The most distinctive residue of this site is an arginine near the end of a strand, because it offers a binder two different handles: a positive charge on its side chain and a hydrogen-bonding backbone. It belongs to the bacterial UPF0102 protein IAD18_04675, shown here as a sequence that may be one domain of the whole. The binder was a minibinder of 63 residues. Structures and binding effects alike were computed, not measured; they are plausible, but they are predictions and nothing more.

Target sequence: MAKHNIFGKKGEEAAFEVLLKNGYLIRDRNWRCGKYEIDIVAEKNNRIIIVEVKTRKEHVPDISQVITRAKIRHLIAAGNAYLSFFRLSNEIQFDVILITGEDENDFTVEHIPDAFMAPLQTYGQSSNL
Starting binder sequence: MLTREEVLDEIAFYKKLVRIYKQELADVRAGKIKGPSPTDAGKLERHIAHRQGRVRYFEAMLQ

Folding the sequences together gives this model.
């Protein structure tokens, strides 16, 4: 795994254990196809779940502070590429796993299911700041 | 770039998933209802085959 993080293998294992405990089937990790990269792909309730793993030293109260609009659009495109590659017709869901702490011996894991949805027309409206 | 150790870690990861899903498949075939992740046998078979393909992909990197 080329992605570095200060939580090492313990952080990665904790992320997978949370998903398994929450009834997810793990399909892939670090899935790459061309320009697309997905940290974890899972399945639950006939949905394909694209999971982004974010690390932080301090708790962040608002998920919008941990994932940018550009990253959201990229993950949506990557998820669609995953569905096309495997010829899947499932609904898609986007989750975030937030790992917060100092190092591999002192961290917490938060699983935020359905953290964002594919952009709809209203998401691009500019009149409100 | 993956090192040899990282490739071995990927192999171990996918082999663990195969073991987990083979046990779930056996439970489904035996008519048992298991935990919060029930799924049908056909889906589990496809999941196992895909993860086994991932094992073979990474094993080829060691040659």
């Amino acid at each position: 795994m080329a992605k570095h993080n200060i939580f090492g293998k313990k952080g990665e294992e904790a992320a997978f254990e949370v998903l398994l405990k929450n009834g997810y089937l793990i399909r892939d990790r670090n899935w790459r196809c061309g320009k697309y990269e997905i940290d974890i792909v899972a399945e639950k309730n006939n949905r394909i779940i694209i999971v982004e793993v974010k690390t932080r030293k301090e708790h962040v109260p608002d998920i919008s502070q941990v994932i940018t609009r550009a990253k959201i659009r990229h993950l949506i495109a990557a998820g669609n590429a995953y569905l096309s590659f495997f010829r899947l017709s499932n609904e898609i869901q986007f989750d975030v796993i937030l790992i917060t702490g100092e190092d591999e011996n002192d961290f917490t894991v938060e699983h935020i299911p359905d953290a964002f949805m594919a952009p709809l027309q209203t998401y691009g409206q500019s009149s409100n700041l | 770039m993956l090192t040899r150790e990282e490739v071995l870690d990927e192999i171990a990861f996918y082999k663990k998933l195969v073991r987990i899903y083979k046990q779930e498949l056996a439970d489904v075939r035996a008519g048992k209802i298991k935990g919060p992740s029930p799924t049908d046998a056909g889906k589990l078979e496809r999941h196992i085959a895909h993860r086994q393909g991932r094992v073979r992909y990474f094993e080829a990197m060691l040659q």

That arginine is the target's Arg29. The strand leading to it runs through Leu25, Ile26, Arg27 and Asp28, a mixture of greasy and charged side chains, with Phe16, Leu20 and Phe86 on helices nearby. In the starting model, two binder helices covered this surface. On helix 1, the binder's Glu10 formed a salt bridge with Arg29, Phe13 lay against Phe16 and Arg29, Tyr14 hydrogen-bonded to the backbone of Arg29, and Leu17 and Tyr21 covered Ile26 and Leu25. On helix 2, His47 met Leu25, Arg27 and Glu43, His50 met Phe86, Arg51 sat by Arg27, and Arg54 paired with Asp28.

The first candidate carried one swap, His50 to Tyr. This helix 2 histidine rested against the target's Phe86, so one aromatic ring replaced another, larger one. The candidate ranked worse than the starting design, which stayed in place. The model gave no trustworthy placement for the new tyrosine, so the contacts cannot say why.

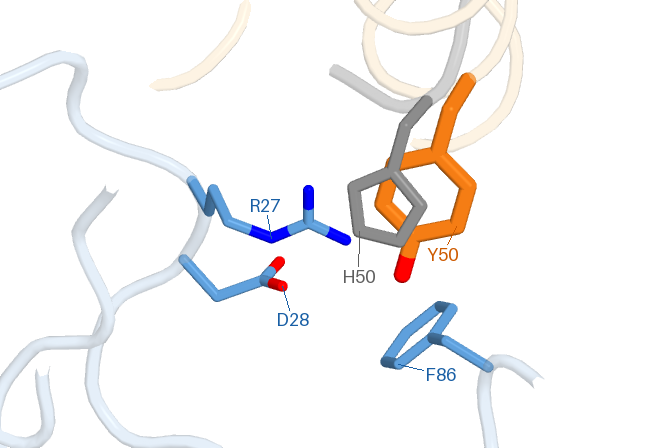
Close-up of His50 to Tyr, with the old side chain in gray, the new one in orange and the target's Arg27, Asp28 and Phe86 in blue. Each close-up shows one of several predicted models, with close polar atoms joined by dashes; the text follows the consensus of the predictions, so the two can differ.

Two helix 1 swaps came together in another candidate: Ile20 to Val and Tyr21 to Phe. The binder's Ile20 only grazed the target's Leu20, while Tyr21 covered Leu25 and hydrogen-bonded to the backbone of Ile26. Predicted binding was reduced, and the starting design was kept. Again no reliable pose emerged. Phenylalanine has no hydroxyl with which to replace tyrosine's hydrogen bond, which may have contributed, but the two swaps were not separated.

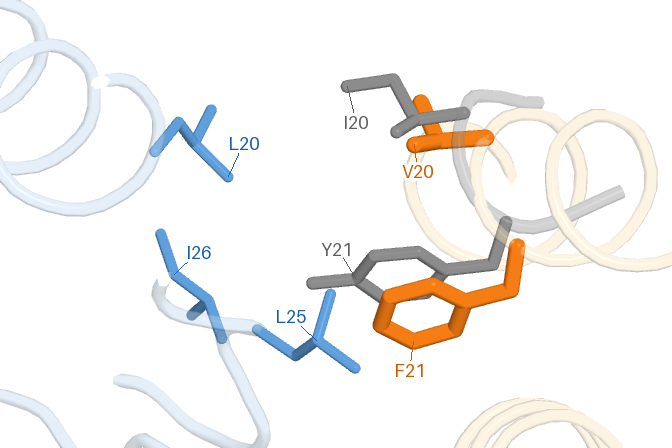
Close-up of Tyr21 to Phe and Ile20 to Val beside the target's Leu20, Leu25 and Ile26.

Three swaps followed in one candidate: Arg19 to Lys on helix 1, and His47 to Met and Arg54 to Lys on helix 2. Arg19 had no lasting contact with the target. His47 lay against Leu25, Arg27 and Glu43 and hydrogen-bonded to Glu43, and Arg54 held a salt bridge with Asp28. This candidate ranked far better and became the best design so far. Met47 still covered Leu25 and Arg27 but gave up Glu43, Lys54 kept the salt bridge, and Lys19 remained without a contact. Nothing in these contacts accounts for so large a gain, and none of the three swaps can claim it.

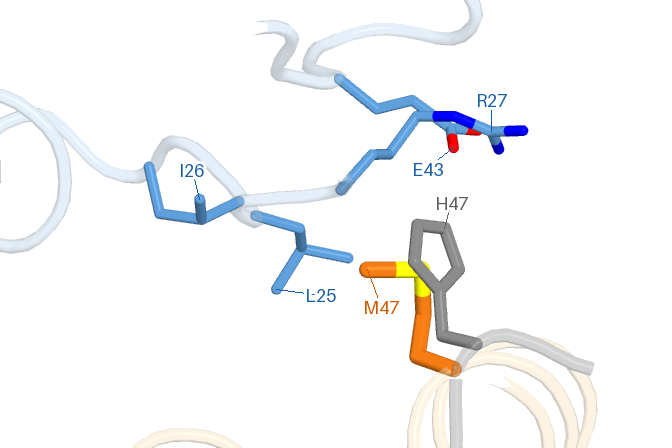
Close-up of His47 to Met beside the target's Leu25, Ile26, Arg27 and Glu43.

On that new background, the binder's Phe13 was changed to Trp and Ile20 to Leu. Phe13, on helix 1, now nestled among the target's Phe16, Ile26 and Arg29; Ile20 still only grazed Leu20. Predicted binding was greatly reduced, and both swaps were dropped. The model could not place the new side chains with confidence. Tryptophan is bulkier than phenylalanine and may not have fitted, though the change at position 20 could also have played a part.

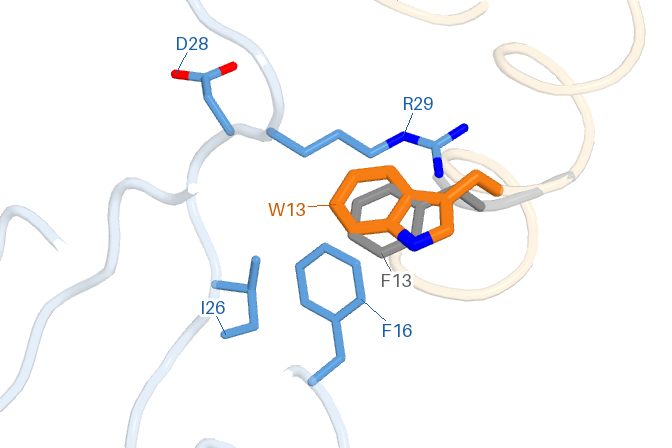
Close-up of Phe13 to Trp beside the target's Phe16, Ile26, Asp28 and Arg29.

The next candidate changed three helix 1 positions: Glu6 to Met, Glu10 to Arg and Leu17 to Ile. Glu6 had no lasting partner, Glu10 held its salt bridge with the target's Arg29, and Leu17 lay on Ile26. It ranked far worse than the best design so far, which was retained. The binder had moved to a different part of the target, where Arg10 paired with Glu110, Met6 touched the same residue, and Ile17 met Ile67 and Phe116. An arginine at position 10 would put positive charge toward Arg29, a likely reason for leaving the original site, but the swaps came as a set.

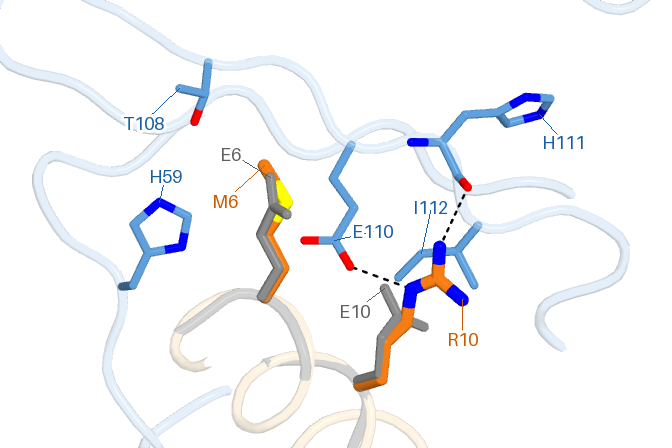
Close-up of Glu10 to Arg and Glu6 to Met, with the old binder laid onto the new pose, near the target's His59, Thr108, Glu110, His111 and Ile112.

Phe13 to Tyr was then tested alone. The phenylalanine's neighbors were still the target's Phe16, Ile26 and Arg29, and the swap amounts to adding one hydroxyl to the ring. Far worse was the ranking, and phenylalanine stayed. No dependable pose was found. The added polarity may sit poorly beside Phe16 and Ile26, though without a pose this is only a guess.

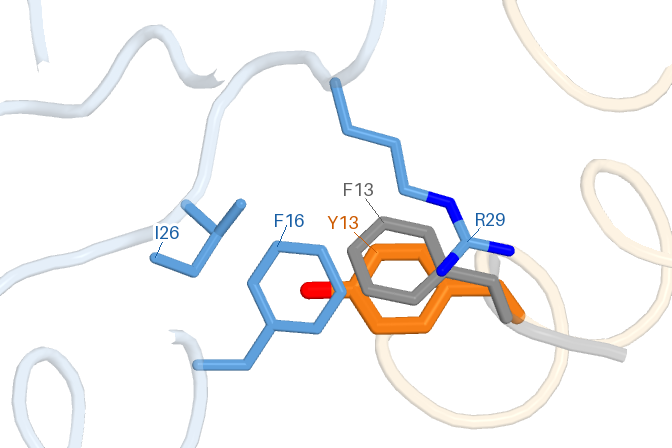
Close-up of Phe13 to Tyr beside the target's Phe16, Ile26 and Arg29.

Another pair of helix 1 swaps was Ile20 to Val and Glu24 to Thr. Both old residues made light contact, Ile20 with the target's Leu20 and Glu24 with Leu25. The candidate ranked far worse and was set aside. Neither replacement kept a lasting contact. Both are smaller than what they replaced, which probably explains the lost touches, but such faint contacts hardly account for the size of the drop.

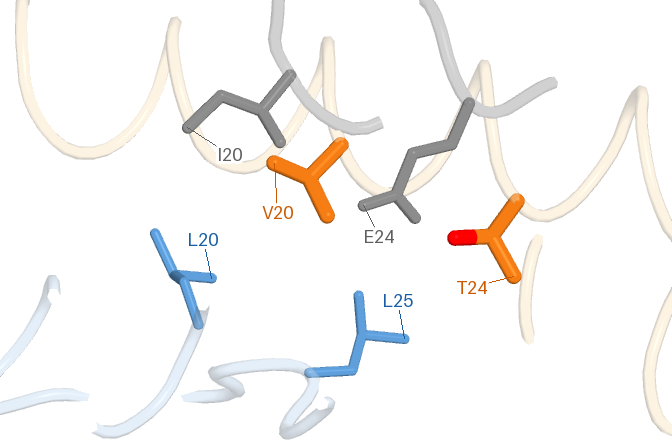
Close-up of Ile20 to Val and Glu24 to Thr beside the target's Leu20 and Leu25.

Three swaps then fell in and around helix 2: Thr39 to Glu in the loop, Lys43 to Thr and Met47 to Asp. Thr39 touched the target's Leu25; Lys43 lay on Leu25 and formed a salt bridge with Glu43; Met47 covered Leu25 and Arg27. Predicted binding was much reduced, so the best design so far did not change. There were new contacts: Glu39 hydrogen-bonded to the backbone of Asn45, Asp47 paired with Arg27, and His50 reached Arg27 and Asp28. But Thr43 had lost the salt bridge, and Asp47 sat near Glu43, another negative charge. That shift in charge is a plausible reason for the loss, shared among the swaps.

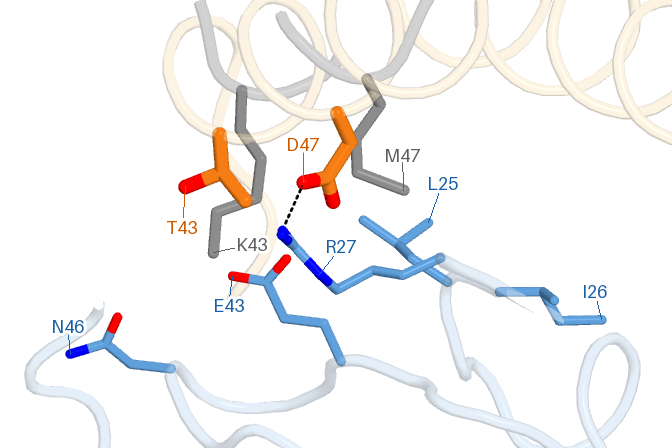
Close-up of Met47 to Asp and Lys43 to Thr beside the target's Leu25, Ile26, Arg27, Glu43 and Asn46.

A single swap, Met47 to Leu, exchanged one greasy side chain for another where the binder faces the target's Leu25 and Arg27. The candidate ranked far worse, and methionine was kept. With no reliable pose, the contacts offer no explanation; the result does show that being hydrophobic was not enough at this position.

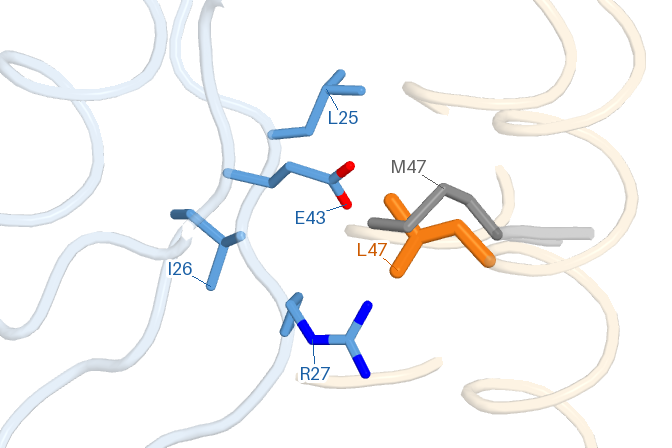
Close-up of Met47 to Leu beside the target's Leu25, Ile26, Arg27 and Glu43.

Arg51 to Leu was also tested alone. From helix 2, this arginine lay along the target's Arg27 and hydrogen-bonded to its backbone, a contact that leucine cannot make. Predicted binding was improved, and Leu51 joined the best design so far. It still rested on Arg27, while Tyr14 gained contact with Asp28 and Tyr21 with Leu20; the salt bridge between the binder's Lys43 and the target's Glu43 was lost. A nonpolar side chain may simply suit this spot better than a charged one.

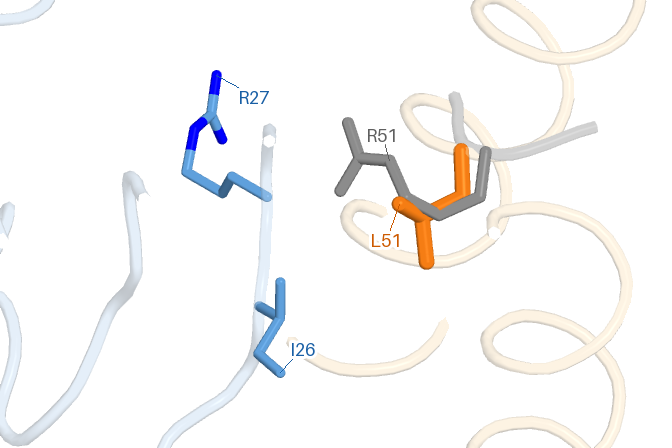
Close-up of Arg51 to Leu beside the target's Ile26 and Arg27.

Next came Tyr21 to Ala with Met47 to Gln. Tyr21 covered the target's Leu20 and Leu25 and hydrogen-bonded to the backbone of Ile26; Met47 touched Leu25, Arg27 and Glu43. This candidate ranked far worse and was not adopted. The binder had shifted on the surface. Ala21 held no lasting contact, Gln47 met Leu20 and Leu25, and His50 lost its hydrogen bond to Asp28, although Lys16 gained a salt bridge with Glu13. Alanine is too small to replace tyrosine's contacts, which probably mattered, but the glutamine may have contributed too.

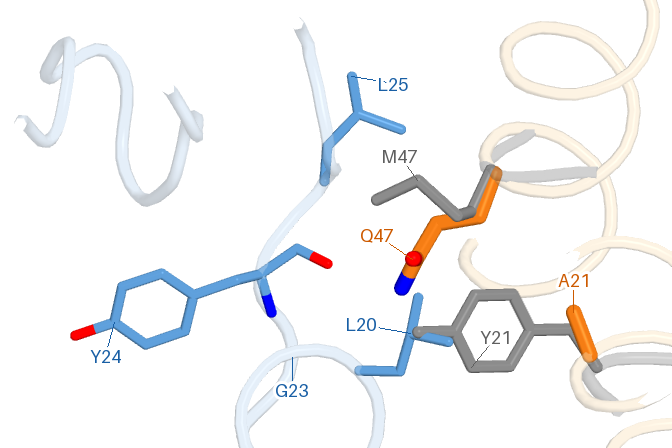
Close-up of Met47 to Gln and Tyr21 to Ala, with the old binder laid onto the new pose, near the target's Leu20, Gly23, Tyr24 and Leu25.

Three more swaps shared a candidate: Glu10 to Trp, Lys43 to Arg and His50 to Asn. Glu10 held the salt bridge with the target's Arg29, and Lys43 hydrogen-bonded to Asn46. His50 lay against Arg27 and Phe86, with hydrogen bonds to Asp28 and the backbone of Arg27. Predicted binding fell sharply, and the swaps were discarded. No pose could be trusted. Tryptophan has no charge to offer Arg29 and asparagine has no ring for Phe86, so either could be at fault.

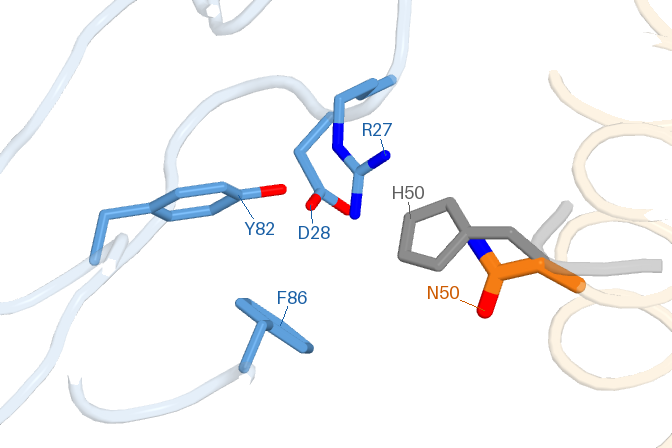
Close-up of His50 to Asn beside the target's Arg27, Asp28, Tyr82 and Phe86.

Helix 2 then took two swaps, Met47 to His and His50 to Tyr. Met47 touched the target's Leu25, Arg27 and Glu43, and His50 had the same contacts as before. The candidate ranked better and became the best design so far. His47 kept Leu25 and Arg27 and hydrogen-bonded to the backbone of Ile26. Tyr50 kept Arg27, Phe86 and the hydrogen bond to Asp28, and Tyr21 added one to the backbone of Tyr24. Tyrosine offers both a ring and a polar group, which may suit Phe86 and Asp28 in this setting. Yet the same swap had ranked worse on the starting design, so its value seems to depend on the surrounding residues, and credit here is shared with His47.

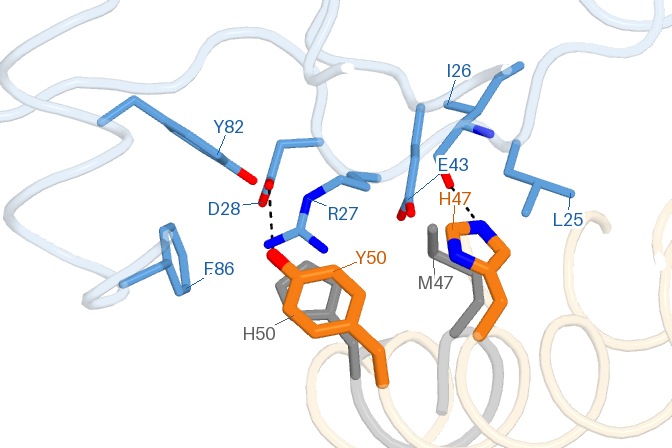
Close-up of His50 to Tyr and Met47 to His beside the target's Leu25, Ile26, Arg27, Asp28, Glu43, Tyr82 and Phe86.

Phe13 to Arg replaced a ring resting on the target's Phe16 and Arg29 with a long, positively charged chain. The outcome was a far worse rank, and Phe13 remained. Arg13 did find salt bridges with the target's Glu12 and Glu13, but it lost Phe16 and lay close to Arg29. Crowding two positive charges together likely offset what the new pairs offered.

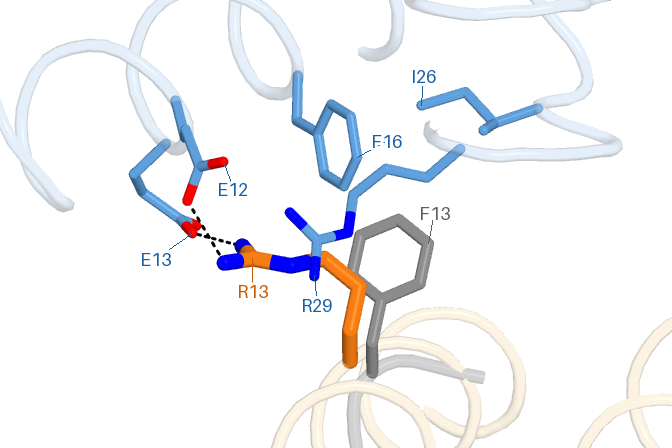
Close-up of Phe13 to Arg beside the target's Glu12, Glu13, Phe16, Ile26 and Arg29.

Leu17 to Ile and Tyr50 to Trp were paired in another candidate. Leu17 lay on the target's Ile26; Tyr50 held Arg27, Phe86 and a hydrogen bond to Asp28. Predicted binding was reduced, and neither swap was carried forward. Ile17 made only light contact with Leu20 and Ile26. Trp50 kept its two packing partners and hydrogen-bonded to the backbone of Arg27, but lost Asp28. That lost polar contact and the weaker fit at position 17 are both possible reasons.

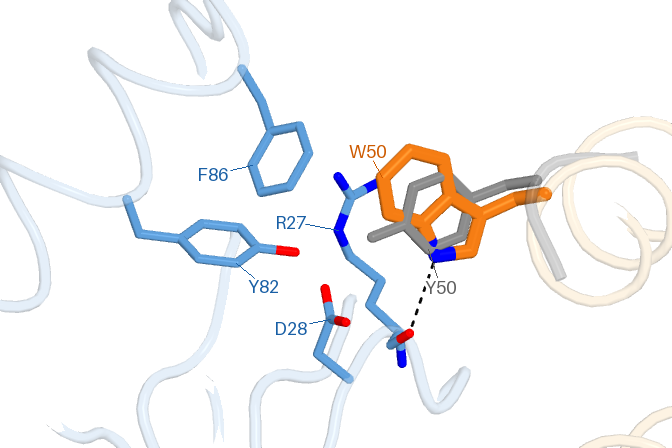
Close-up of Tyr50 to Trp beside the target's Arg27, Asp28, Tyr82 and Phe86.

Leu51 to Glu placed a negative charge where leucine lightly met the target's Ile26 and Arg27. On charge alone, Arg27 might seem to welcome it. The candidate ranked far worse, and leucine stayed. Glu51 lay against Arg27 but formed no salt bridge with it, and Tyr21 lost its hydrogen bond to the backbone of Tyr24. As with the earlier arginine, a charged group may be poorly suited to this spot.

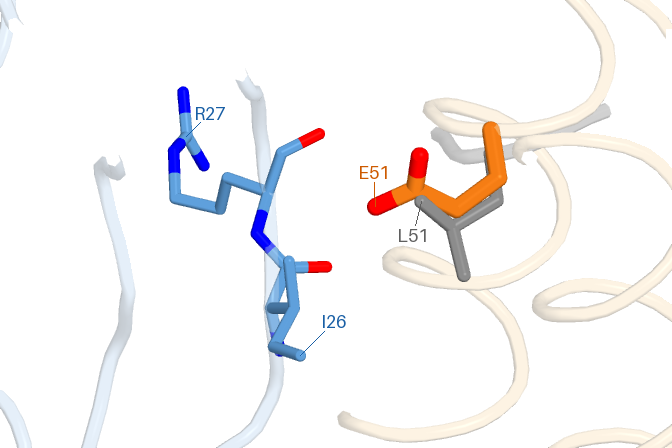
Close-up of Leu51 to Glu beside the target's Ile26 and Arg27.

Phe13 to Gly removed the side chain that covered the target's Phe16 and Arg29. This candidate ranked worse, so the best design so far stood. Gly13 only skimmed Arg29, and Tyr50 lost contact with Phe86, while Glu10 gained a hydrogen bond to Asn30 and Asp9 a salt bridge with Lys9. With no side chain, glycine cannot fill the space the ring had occupied, the likeliest reason for the loss.

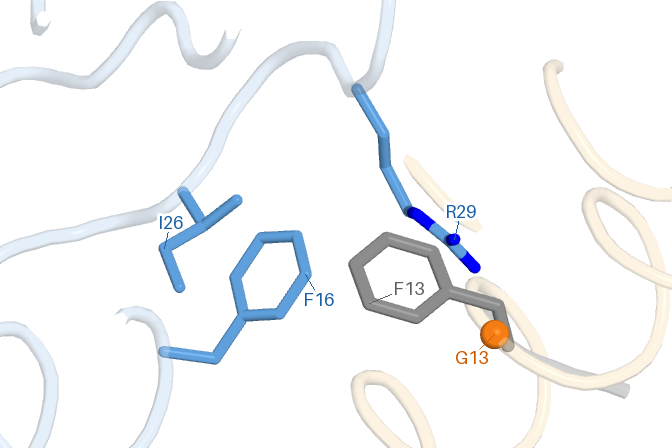
Close-up of Phe13 to Gly beside the target's Phe16, Ile26 and Arg29.

The overall best was therefore the candidate that introduced His47 and Tyr50 together, and it ranked far better than the starting design. It differs from the start by Arg19 to Lys, His50 to Tyr, Arg51 to Leu and Arg54 to Lys; position 47 had returned to histidine.

Overall best binder sequence: MLTREEVLDEIAFYKKLVKIYKQELADVRAGKIKGPSPTDAGKLERHIAYLQGKVRYFEAMLQ

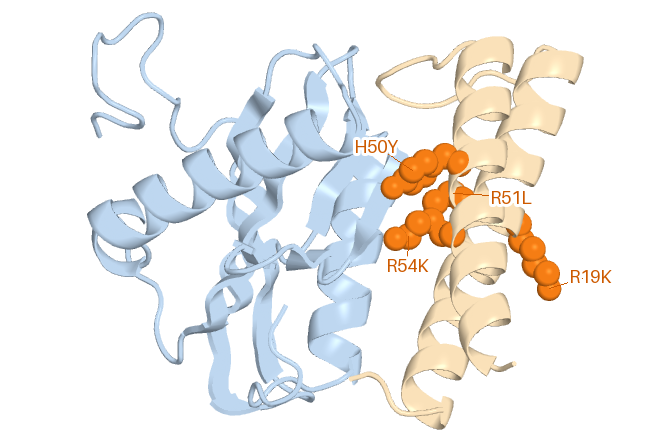
The whole final complex, with the target in pale blue, the binder in pale orange and the side chains that differ from the start as orange spheres.

What the predictions favor for this target is a two-helix grip on the strand from Leu25 to Arg29. On helix 1, position 13 wants a plain phenylalanine against Phe16 and Arg29: tyrosine, arginine and glycine each ranked worse alone, and tryptophan did so alongside another swap. Position 10 suits a negative charge facing Arg29, and position 21 a tyrosine that covers Leu20 and Leu25 while hydrogen-bonding to the strand's backbone. Leucine at 17 and isoleucine at 20 are also favored. Support for these four is less direct, since their replacements were tested only in combinations.

On helix 2, position 50 favors an aromatic residue that can rest on Phe86 and also reach Asp28, with tyrosine preferred only in the later background. Position 51 favors leucine over either charge. Position 47 accepted histidine or methionine, but leucine failed there alone, and aspartate and glutamine failed in company. A positive charge at 54 pairs with Asp28, whether from arginine or lysine. The things to avoid are added positive charge near Arg29, negative charge near Glu43, and the assumption that a similar side chain, or a swap judged on one background, will behave the same on another.